# Fitting a nanobody to a Listeria IrrE-like protein

A tryptophan, with its broad double ring, was the most distinctive residue of this binding site. It sat on a strand of an IrrE N-terminal-like domain-containing protein from Listeria, and the binder was a nanobody of 118 residues.

Target sequence: MWVKKEVADLINKHGTNEPVELCDILGILLISWDMHEDMNGIYKYLRRNKLIYYNNRLPEHRVRFVIAHELAHAILHPNSNAAYLRNTSWTMLSKAEKQAHEFATYLLIHGINRSDYETKKNLLRAIGIPMEMERFI

Starting nanobody: EVQLVESGGGLVQPGGSLRLSCAASDYSFSNYLVGWYRQAPGKGREFVAAILLFDFTLYADSVKGRFTISRDNSKNTVYLQMNSLRAEDTAVYYCAASRPNSRGPAYWGQGTQVTVSS

The predicted pose of the binder on its target:
Amino acid sequence: MWVKKEVADLINKHGTNEPVELCDILGILLISWDMHEDMNGIYKYLRRNKLIYYNNRLPEHRVRFVIAHELAHAILHPNSNAAYLRNTSWTMLSKAEKQAHEFATYLLIHGINRSDYETKKNLLRAIGIPMEMERFI
Amino acid sequence: EVQLVESGGGLVQPGGSLRLSCAASDYSFSNYLVGWYRQAPGKGREFVAAILLFDFTLYADSVKGRFTISRDNSKNTVYLQMNSLRAEDTAVYYCAASRPNSRGPAYWGQGTQVTVSS
């Protein structure tokens, strides 16, 4: 999948896989605010600014993934606006949302030794990646 | 440090309208992220609406289509226009704000009472 190559290229260029560090390097504004309970985050492109908003009410262990998901839009879909909704089934997700999930997963697992984890689910849980992303590992 | 003062609350009949105001003491308030929250008796504080960078707005589902948040930077003030009010909108409404690149609201007003009843 070309998404995995884009992630690898991004990490090689900037020397980090941390979503917050990448936002800082790329000049992406990262803001937390309370949102509707069904909304995890939003990517906006406004007046030549890339903005990531994430729900202040997110469980702490989920924050990295949500930021990584919205970062995917900044990299892969820079001129579009996108909302990451909680509890949307895989079959109902747009192509762009599926790509953002894939991007976020590859970004966060980069450099992790898979053999350090007994199961894929243990790896996902340890990193804070939703279980539905098992399809990518 | 910024101080926030809400006004415009009161008693209104169902179906009526009110406009809340949030004024700030800091001249740089135009750069702040600003939101409205409410707390009904016996309930937790809940998000109502926010106006973020470049006037991007967010609304709770319960108020979407009825409430409008706006900003007048010349008056250093954020407004919440509340239309089609219902009894369940009865609450103390709080203005909240933070600077960009911070996590969530950092400054809170003292609140203004909104009561919707016949």

Structures and outcomes alike were computed, so every statement about binding rests on a predicted interface rather than a measurement. Numbering runs sequentially along each chain and follows no antibody scheme.

In the starting model, that tryptophan, the target's Trp33, met all three of the binder's variable loops (CDRs). CDR2 also reached neighboring target strands, while the binder's framework met the target loop holding Asp34 and His36. Each candidate was made from, and compared with, the best design up to that point, called the parent sequence.

## 1. Position 34

If the binder took on methionine in place of Val34, its engagement with the target was expected to be roughly preserved. This CDR1 valine only grazed the target's Trp33, so there was probably little contact to lose. The candidate could not be placed reliably on the target, however, which left that reading uncertain. The parent sequence was retained.

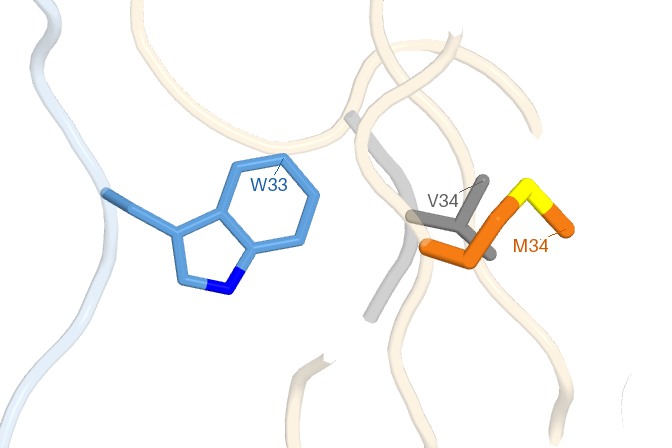
Methionine in place of Val34 beside the target's Trp33, with the old side chain gray, the new one orange and the target blue. Only one of the repeated predictions is pictured each time, with dashes for its possible hydrogen bonds; the text follows the consensus of the predictions, so the two can differ.

## 2. Positions 58 and 104

Upon substitution of arginine for Leu58 and tyrosine for Gly104, the complex was predicted to form less readily. Leu58 in CDR2 had brushed the target's Asp34, Met35 and Ile42, and the backbone of Gly104 in CDR3 had hydrogen-bonded to the target's Ser32. No dependable pose emerged. Either a charge beside greasy side chains or a ring at a close backbone approach could have been responsible, and neither was kept.

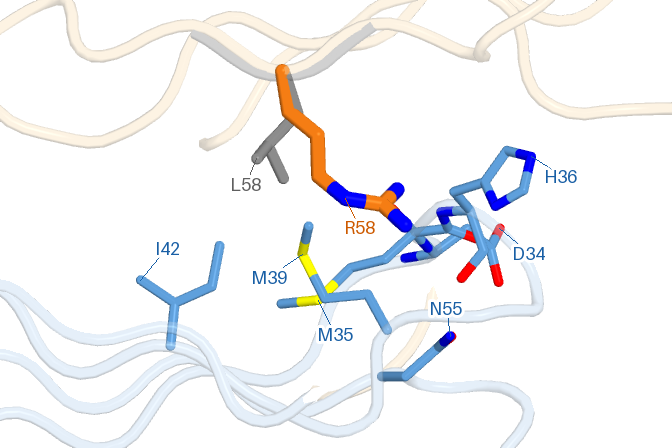
Arginine in place of Leu58, overlaid on the earlier pose, near the target's Asp34, Met35, Met39 and Ile42.

## 3. Position 105

The candidate carrying leucine in place of Pro105 underperformed the parent sequence in predicted binding. The CDR3 proline had rested against the target's Trp33, whereas the leucine version found no convincing position. Proline both stiffens a loop and stacks well on aromatic rings, and leucine's greasiness may not have replaced those properties. Proline stayed.

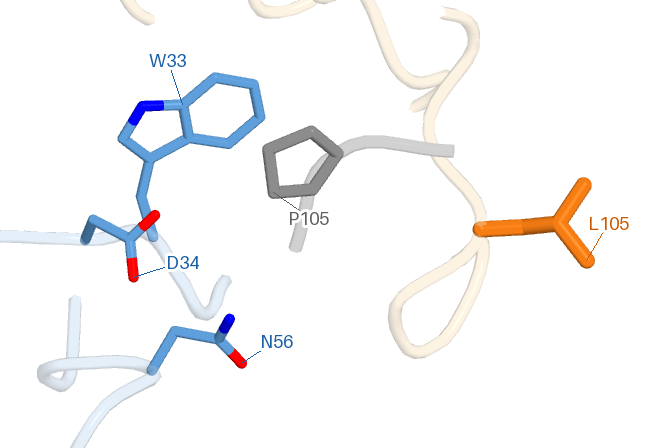
Leucine in place of Pro105, overlaid on the earlier pose, with the target's Trp33, Asp34 and Asn56.

## 4. Positions 54 and 103

With tyrosine in place of Phe54 and lysine in place of Arg103, the predicted affinity rose. The CDR2 tyrosine kept phenylalanine's contacts with the target's Leu46, Arg47, Asn49 and Leu51, and added a hydrogen bond to Asn49. In CDR3, arginine had touched the target's Ser32, hydrogen-bonded to Asn56 and formed a salt bridge with Glu60; lysine merely lay against Asn56.

The binder's framework shifted too: Tyr37 now hydrogen-bonded to the target's Trp33 and the backbone of Asp34, and Phe47 moved from the target's Asp34 to His36. A hydroxyl-bearing ring plausibly suited the mixed greasy and polar patch at position 54, but neither substitution could be credited alone. Both entered the parent sequence.

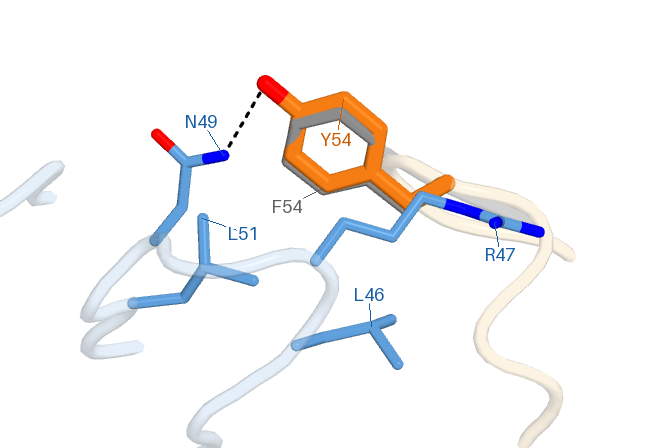
Tyrosine in place of Phe54 among the target's Leu46, Arg47, Asn49 and Leu51.

## 5. Positions 52 and 53

The takeaway for tyrosine in place of Leu52, together with lysine in place of Leu53, was that predicted binding deteriorated sharply. In CDR2, Leu52 had nestled against the target's Trp33 and Tyr53. The binder's Leu53 had covered the target's Ile31 and made a backbone hydrogen bond to its Tyr53. The complex became uncertain, perhaps from added bulk, a charge on a hydrophobic surface, or both. The leucines remained.

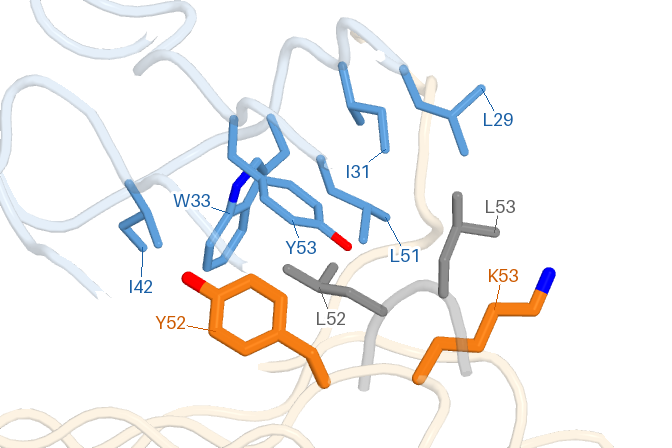
Tyrosine and lysine in place of Leu52 and Leu53, near the target's Ile31, Trp33 and Tyr53.

## 6. Position 56

If the binder took on tyrosine in place of Phe56, its engagement was expected to be severely impaired. This CDR2 ring had lain against the target's Ile42, Lys44, Leu46 and Tyr53, and adding just a hydroxyl left no trustworthy pose. The ring's tip probably lacked room or a polar partner, so an exchange accepted at position 54 did not transfer to this nearby site. Phenylalanine was kept.

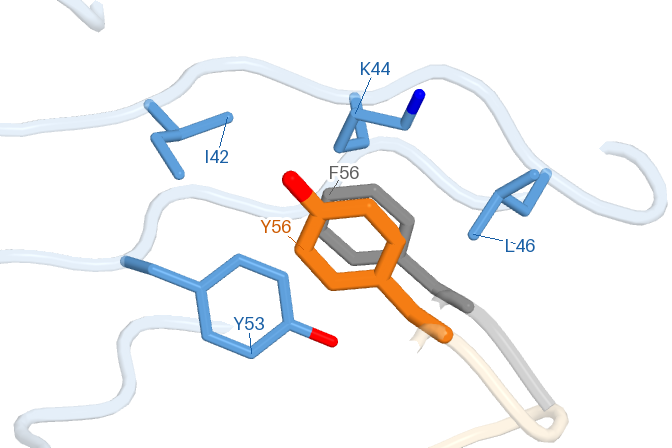
Tyrosine in place of Phe56 with the target's Ile42, Lys44, Leu46 and Tyr53.

## 7. Position 33

Upon substitution of phenylalanine for the binder's Leu33, the complex was predicted to form far less readily. The CDR1 leucine had pressed on the target's Trp33, and the candidate could not be confidently positioned. Two aromatic rings can pair well, but this space seemed to require leucine's size and branched shape. The substitution was dropped.

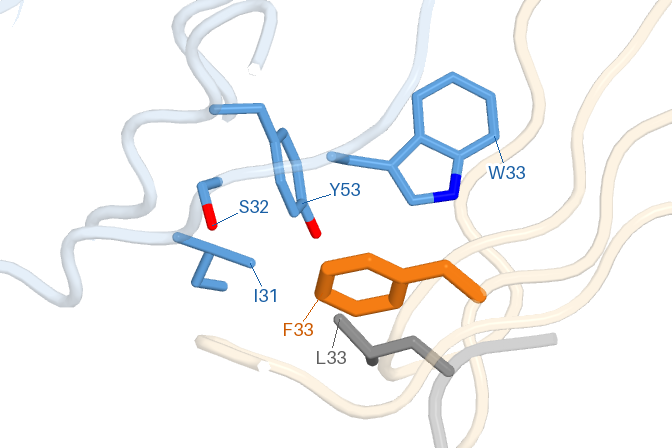
Phenylalanine in place of Leu33 beside the target's Ile31, Ser32, Trp33 and Tyr53.

## 8. Positions 33 and 105

The candidate carrying phenylalanine in place of Leu33 and glycine in place of Pro105 fell far short of the parent sequence in predicted binding. Both original residues had contacted the target's Trp33, with the proline also reaching Asp34, and no reliable arrangement replaced them. Phenylalanine alone had already caused a large loss, so the only lesson about glycine was that it offered no rescue. Neither was carried forward.

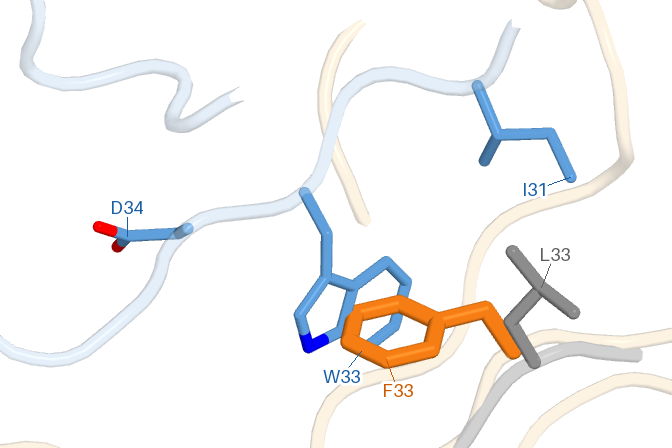
Phenylalanine in place of Leu33, overlaid on the earlier pose, with the target's Ile31, Trp33 and Asp34.

## 9. Positions 34 and 103

With tyrosine in place of Val34 and threonine in place of Lys103, the predicted affinity fell. Tyrosine only skimmed the target's Trp33, as valine had. The short threonine gave up lysine's packing on the target's Asn56, keeping faint contact with it and Ser32. The binder's Tyr37 also traded its bonds to the target's Trp33 and Asp34 backbone for a different bond to Asp34. Lost reach at position 103 may have mattered, but the effects were inseparable, and the pair was discarded.

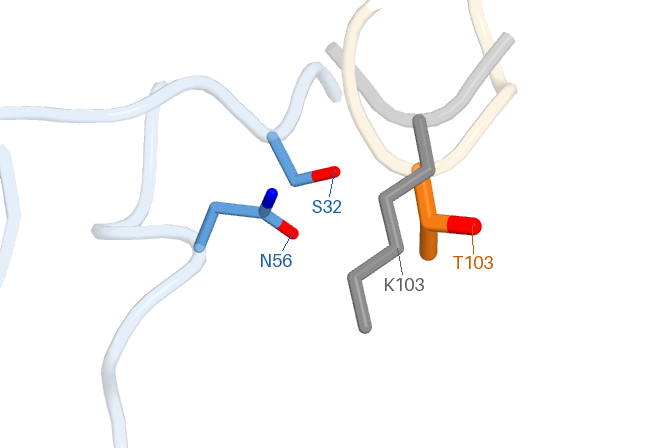
Threonine in place of Lys103 near the target's Ser32 and Asn56.

## 10. Position 33

For proline in place of the binder's Leu33, the takeaway was a steep deterioration in predicted binding. Leucine's contact with the target's Trp33 gave way to an unresolved interface. Proline is shorter and constrains the backbone, whereas phenylalanine is larger, so the two results together suggested a need for a close fit beyond hydrophobicity alone. Leucine stayed.

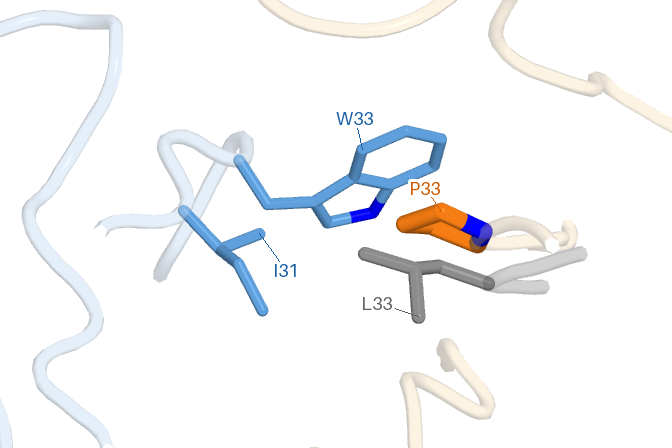
Proline in place of Leu33 beside the target's Ile31 and Trp33.

## 11. Position 35

If the binder took on arginine in place of Gly35, its engagement was expected to be greatly impaired. This CDR1 glycine made only marginal contact with the target's Trp33, and the arginine candidate had no credible pose. A light contact at glycine need not mean spare room, and a long, charged side chain may have crowded the tryptophan or the binder's own residues. Glycine was retained.

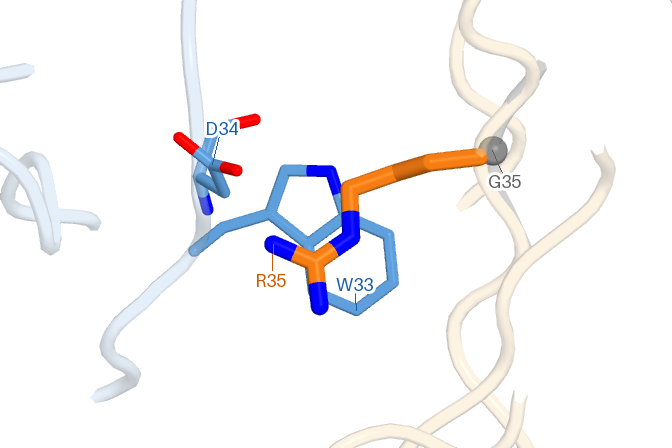
Arginine in place of Gly35, overlaid on the earlier pose, with the target's Trp33 and Asp34.

## 12. Positions 33 and 98

Upon substitution of phenylalanine for Leu33 and tyrosine for Ser98, the complex was predicted to form much less readily. The leucine had leaned on the target's Trp33, while the CDR3 serine had just reached it. With both rings added, the binder's placement was uncertain. Phenylalanine could account for the loss by itself, leaving tyrosine's effect unknown, and the parent sequence stood.

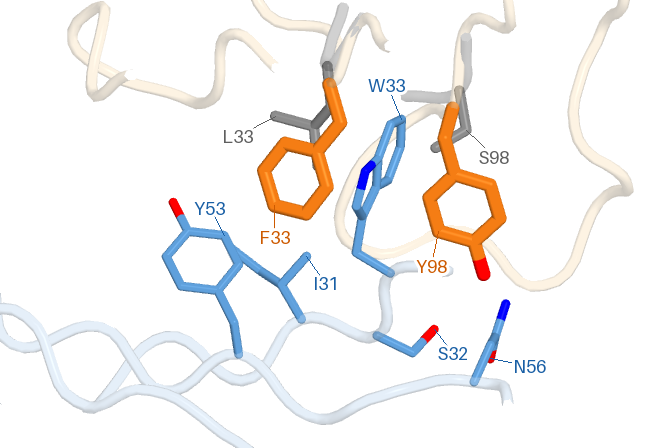
Tyrosine in place of Ser98 and phenylalanine in place of Leu33, overlaid on the earlier pose, around the target's Trp33.

## 13. Position 54

The candidate carrying threonine in place of the binder's Tyr54 greatly underperformed the parent sequence in predicted binding. Tyrosine had spanned the target's Leu46, Arg47, Asn49 and Leu51 and hydrogen-bonded to Asn49; threonine yielded no secure pose. It retained a hydroxyl but probably lacked the reach and flat surface to cover this patch. It was not adopted.

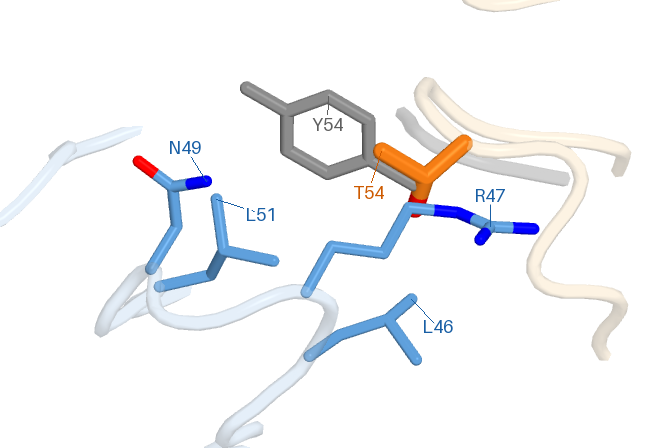
Threonine in place of Tyr54, overlaid on the earlier pose, with the target's Leu46, Arg47, Asn49 and Leu51.

## 14. Position 54

With aspartate in place of the binder's Tyr54, the predicted affinity fell. Aspartate still touched the target's Leu46 and formed a salt bridge with Arg47, but lost Asn49 and Leu51. The binder's Tyr37 and Phe47 also reverted to their earlier contacts with the target's Asp34. The charge pair may explain why the loss was milder than with threonine, yet it apparently could not replace a ring. Tyrosine remained.

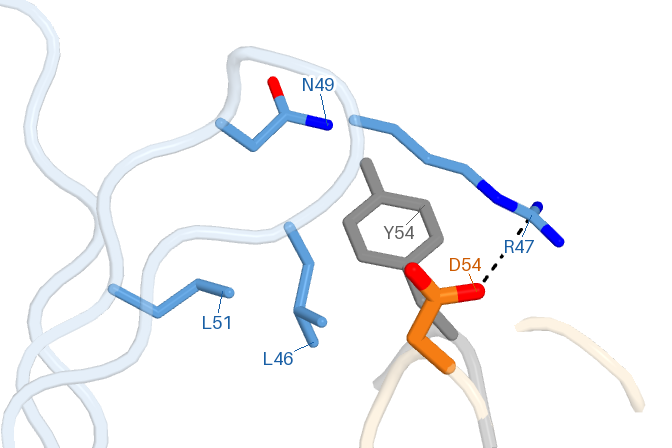
Aspartate in place of Tyr54 among the target's Leu46, Arg47, Asn49 and Leu51.

## 15. Position 104

The takeaway for proline in place of Gly104 was that predicted binding deteriorated markedly. In this parent sequence, the glycine backbone hydrogen-bonded to the target's Asn56, and the proline version could not be placed with confidence. Proline lacks an amide hydrogen and cannot adopt many of glycine's conformations. Consistent with the earlier tyrosine candidate, CDR3 seemed to need a small, flexible residue here, and glycine was kept.

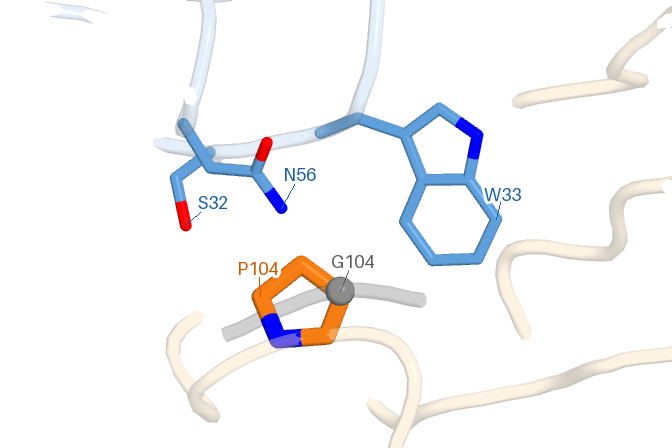
Proline in place of Gly104 near the target's Ser32, Trp33 and Asn56.

## 16. Position 98

If the binder took on glycine in place of Ser98, its engagement was expected to be greatly enhanced. Glycine grazed the target's Trp33 just as serine had, and the new contacts appeared further along CDR3. The binder's Pro100 settled on the target's Ile31, and Gly104 formed a backbone-to-backbone hydrogen bond with the target's Ser32. Removing the side chain probably gave the loop room or freedom to lie against this strand. This candidate became the parent sequence.

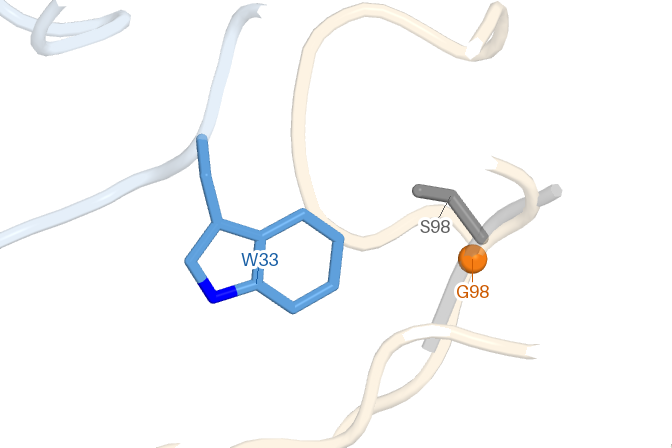
Glycine in place of Ser98 beside the target's Trp33.

## 17. Positions 52 and 53

Upon substitution of methionine for Leu52 and aspartate for Leu53, the complex was predicted to form far less readily. The leucines had covered the target's Trp33, Tyr53 and Ile31, and without them no dependable pose was found. Both candidates altering this pair had put a charge near the target's Ile31, a plausible shared cause, but both had also changed position 52. The parent sequence was unchanged.

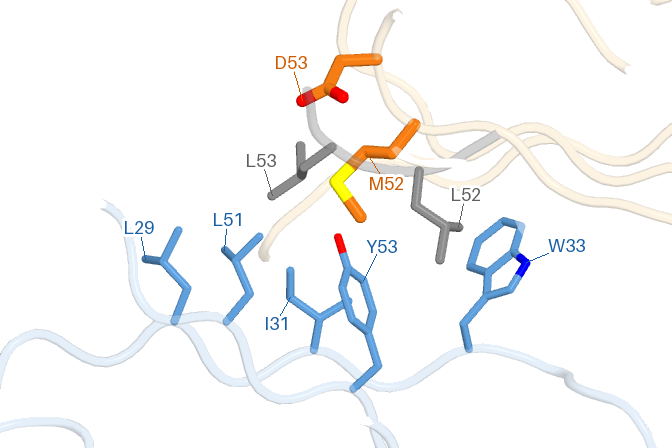
Methionine and aspartate in place of Leu52 and Leu53, overlaid on the earlier pose, near the target's Ile31, Trp33 and Tyr53.

## 18. Position 102

The candidate carrying asparagine in place of Ser102 outperformed the parent sequence in predicted binding. The CDR3 serine had made no consistent contact with the target, and asparagine only brushed the target's Ser32. That contact did not explain the gain, although an effect on loop shape was possible. The substitution was kept.

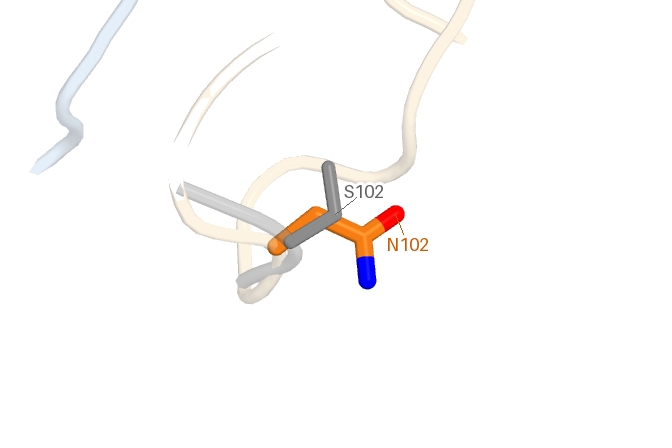
Asparagine in place of Ser102, with no target residue close enough to be drawn.

## The resulting design

The best design carried tyrosine in place of Phe54, glycine in place of Ser98, asparagine in place of Ser102 and lysine in place of Arg103. Its interface was modelled with confidence, and its predicted binding was far better than that of the starting nanobody.

Final sequence: EVQLVESGGGLVQPGGSLRLSCAASDYSFSNYLVGWYRQAPGKGREFVAAILLYDFTLYADSVKGRFTISRDNSKNTVYLQMNSLRAEDTAVYYCAAGRPNNKGPAYWGQGTQVTVSS

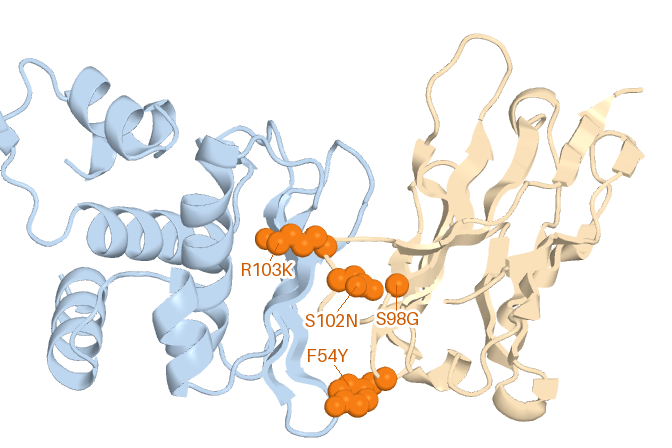
The whole final complex, with the target pale blue, the binder pale orange and side chains that differ from the start as orange spheres.

## What the target asked of a binder

The predictions favored a close fit around the target's Trp33, supplied by the binder's Leu33, Leu52 and Pro105, with a hydrogen bond from framework Tyr37. Along the adjoining surface they favored hydrophobic binder residues: Leu53 on the target's Ile31, Phe56 on its Ile42, Lys44, Leu46 and Tyr53, and Leu58 on its Met35, Met39 and Ile42. Binder position 54 suited an aromatic ring, with tyrosine also able to bond to the target's Asn49.

In CDR3, the predictions favored glycine at 98 and 104, with Pro100 resting on the target's Ile31. Asparagine at 102 helped for unclear reasons, and lysine at 103 was supported only as part of a pair.

They disfavored phenylalanine or proline at binder position 33, arginine at 35, short polar side chains at 54, a hydroxyl on the ring at 56, proline at 104 and leucine at 105. Charges at 53 and 58 also looked best avoided, though those were only tested alongside other substitutions.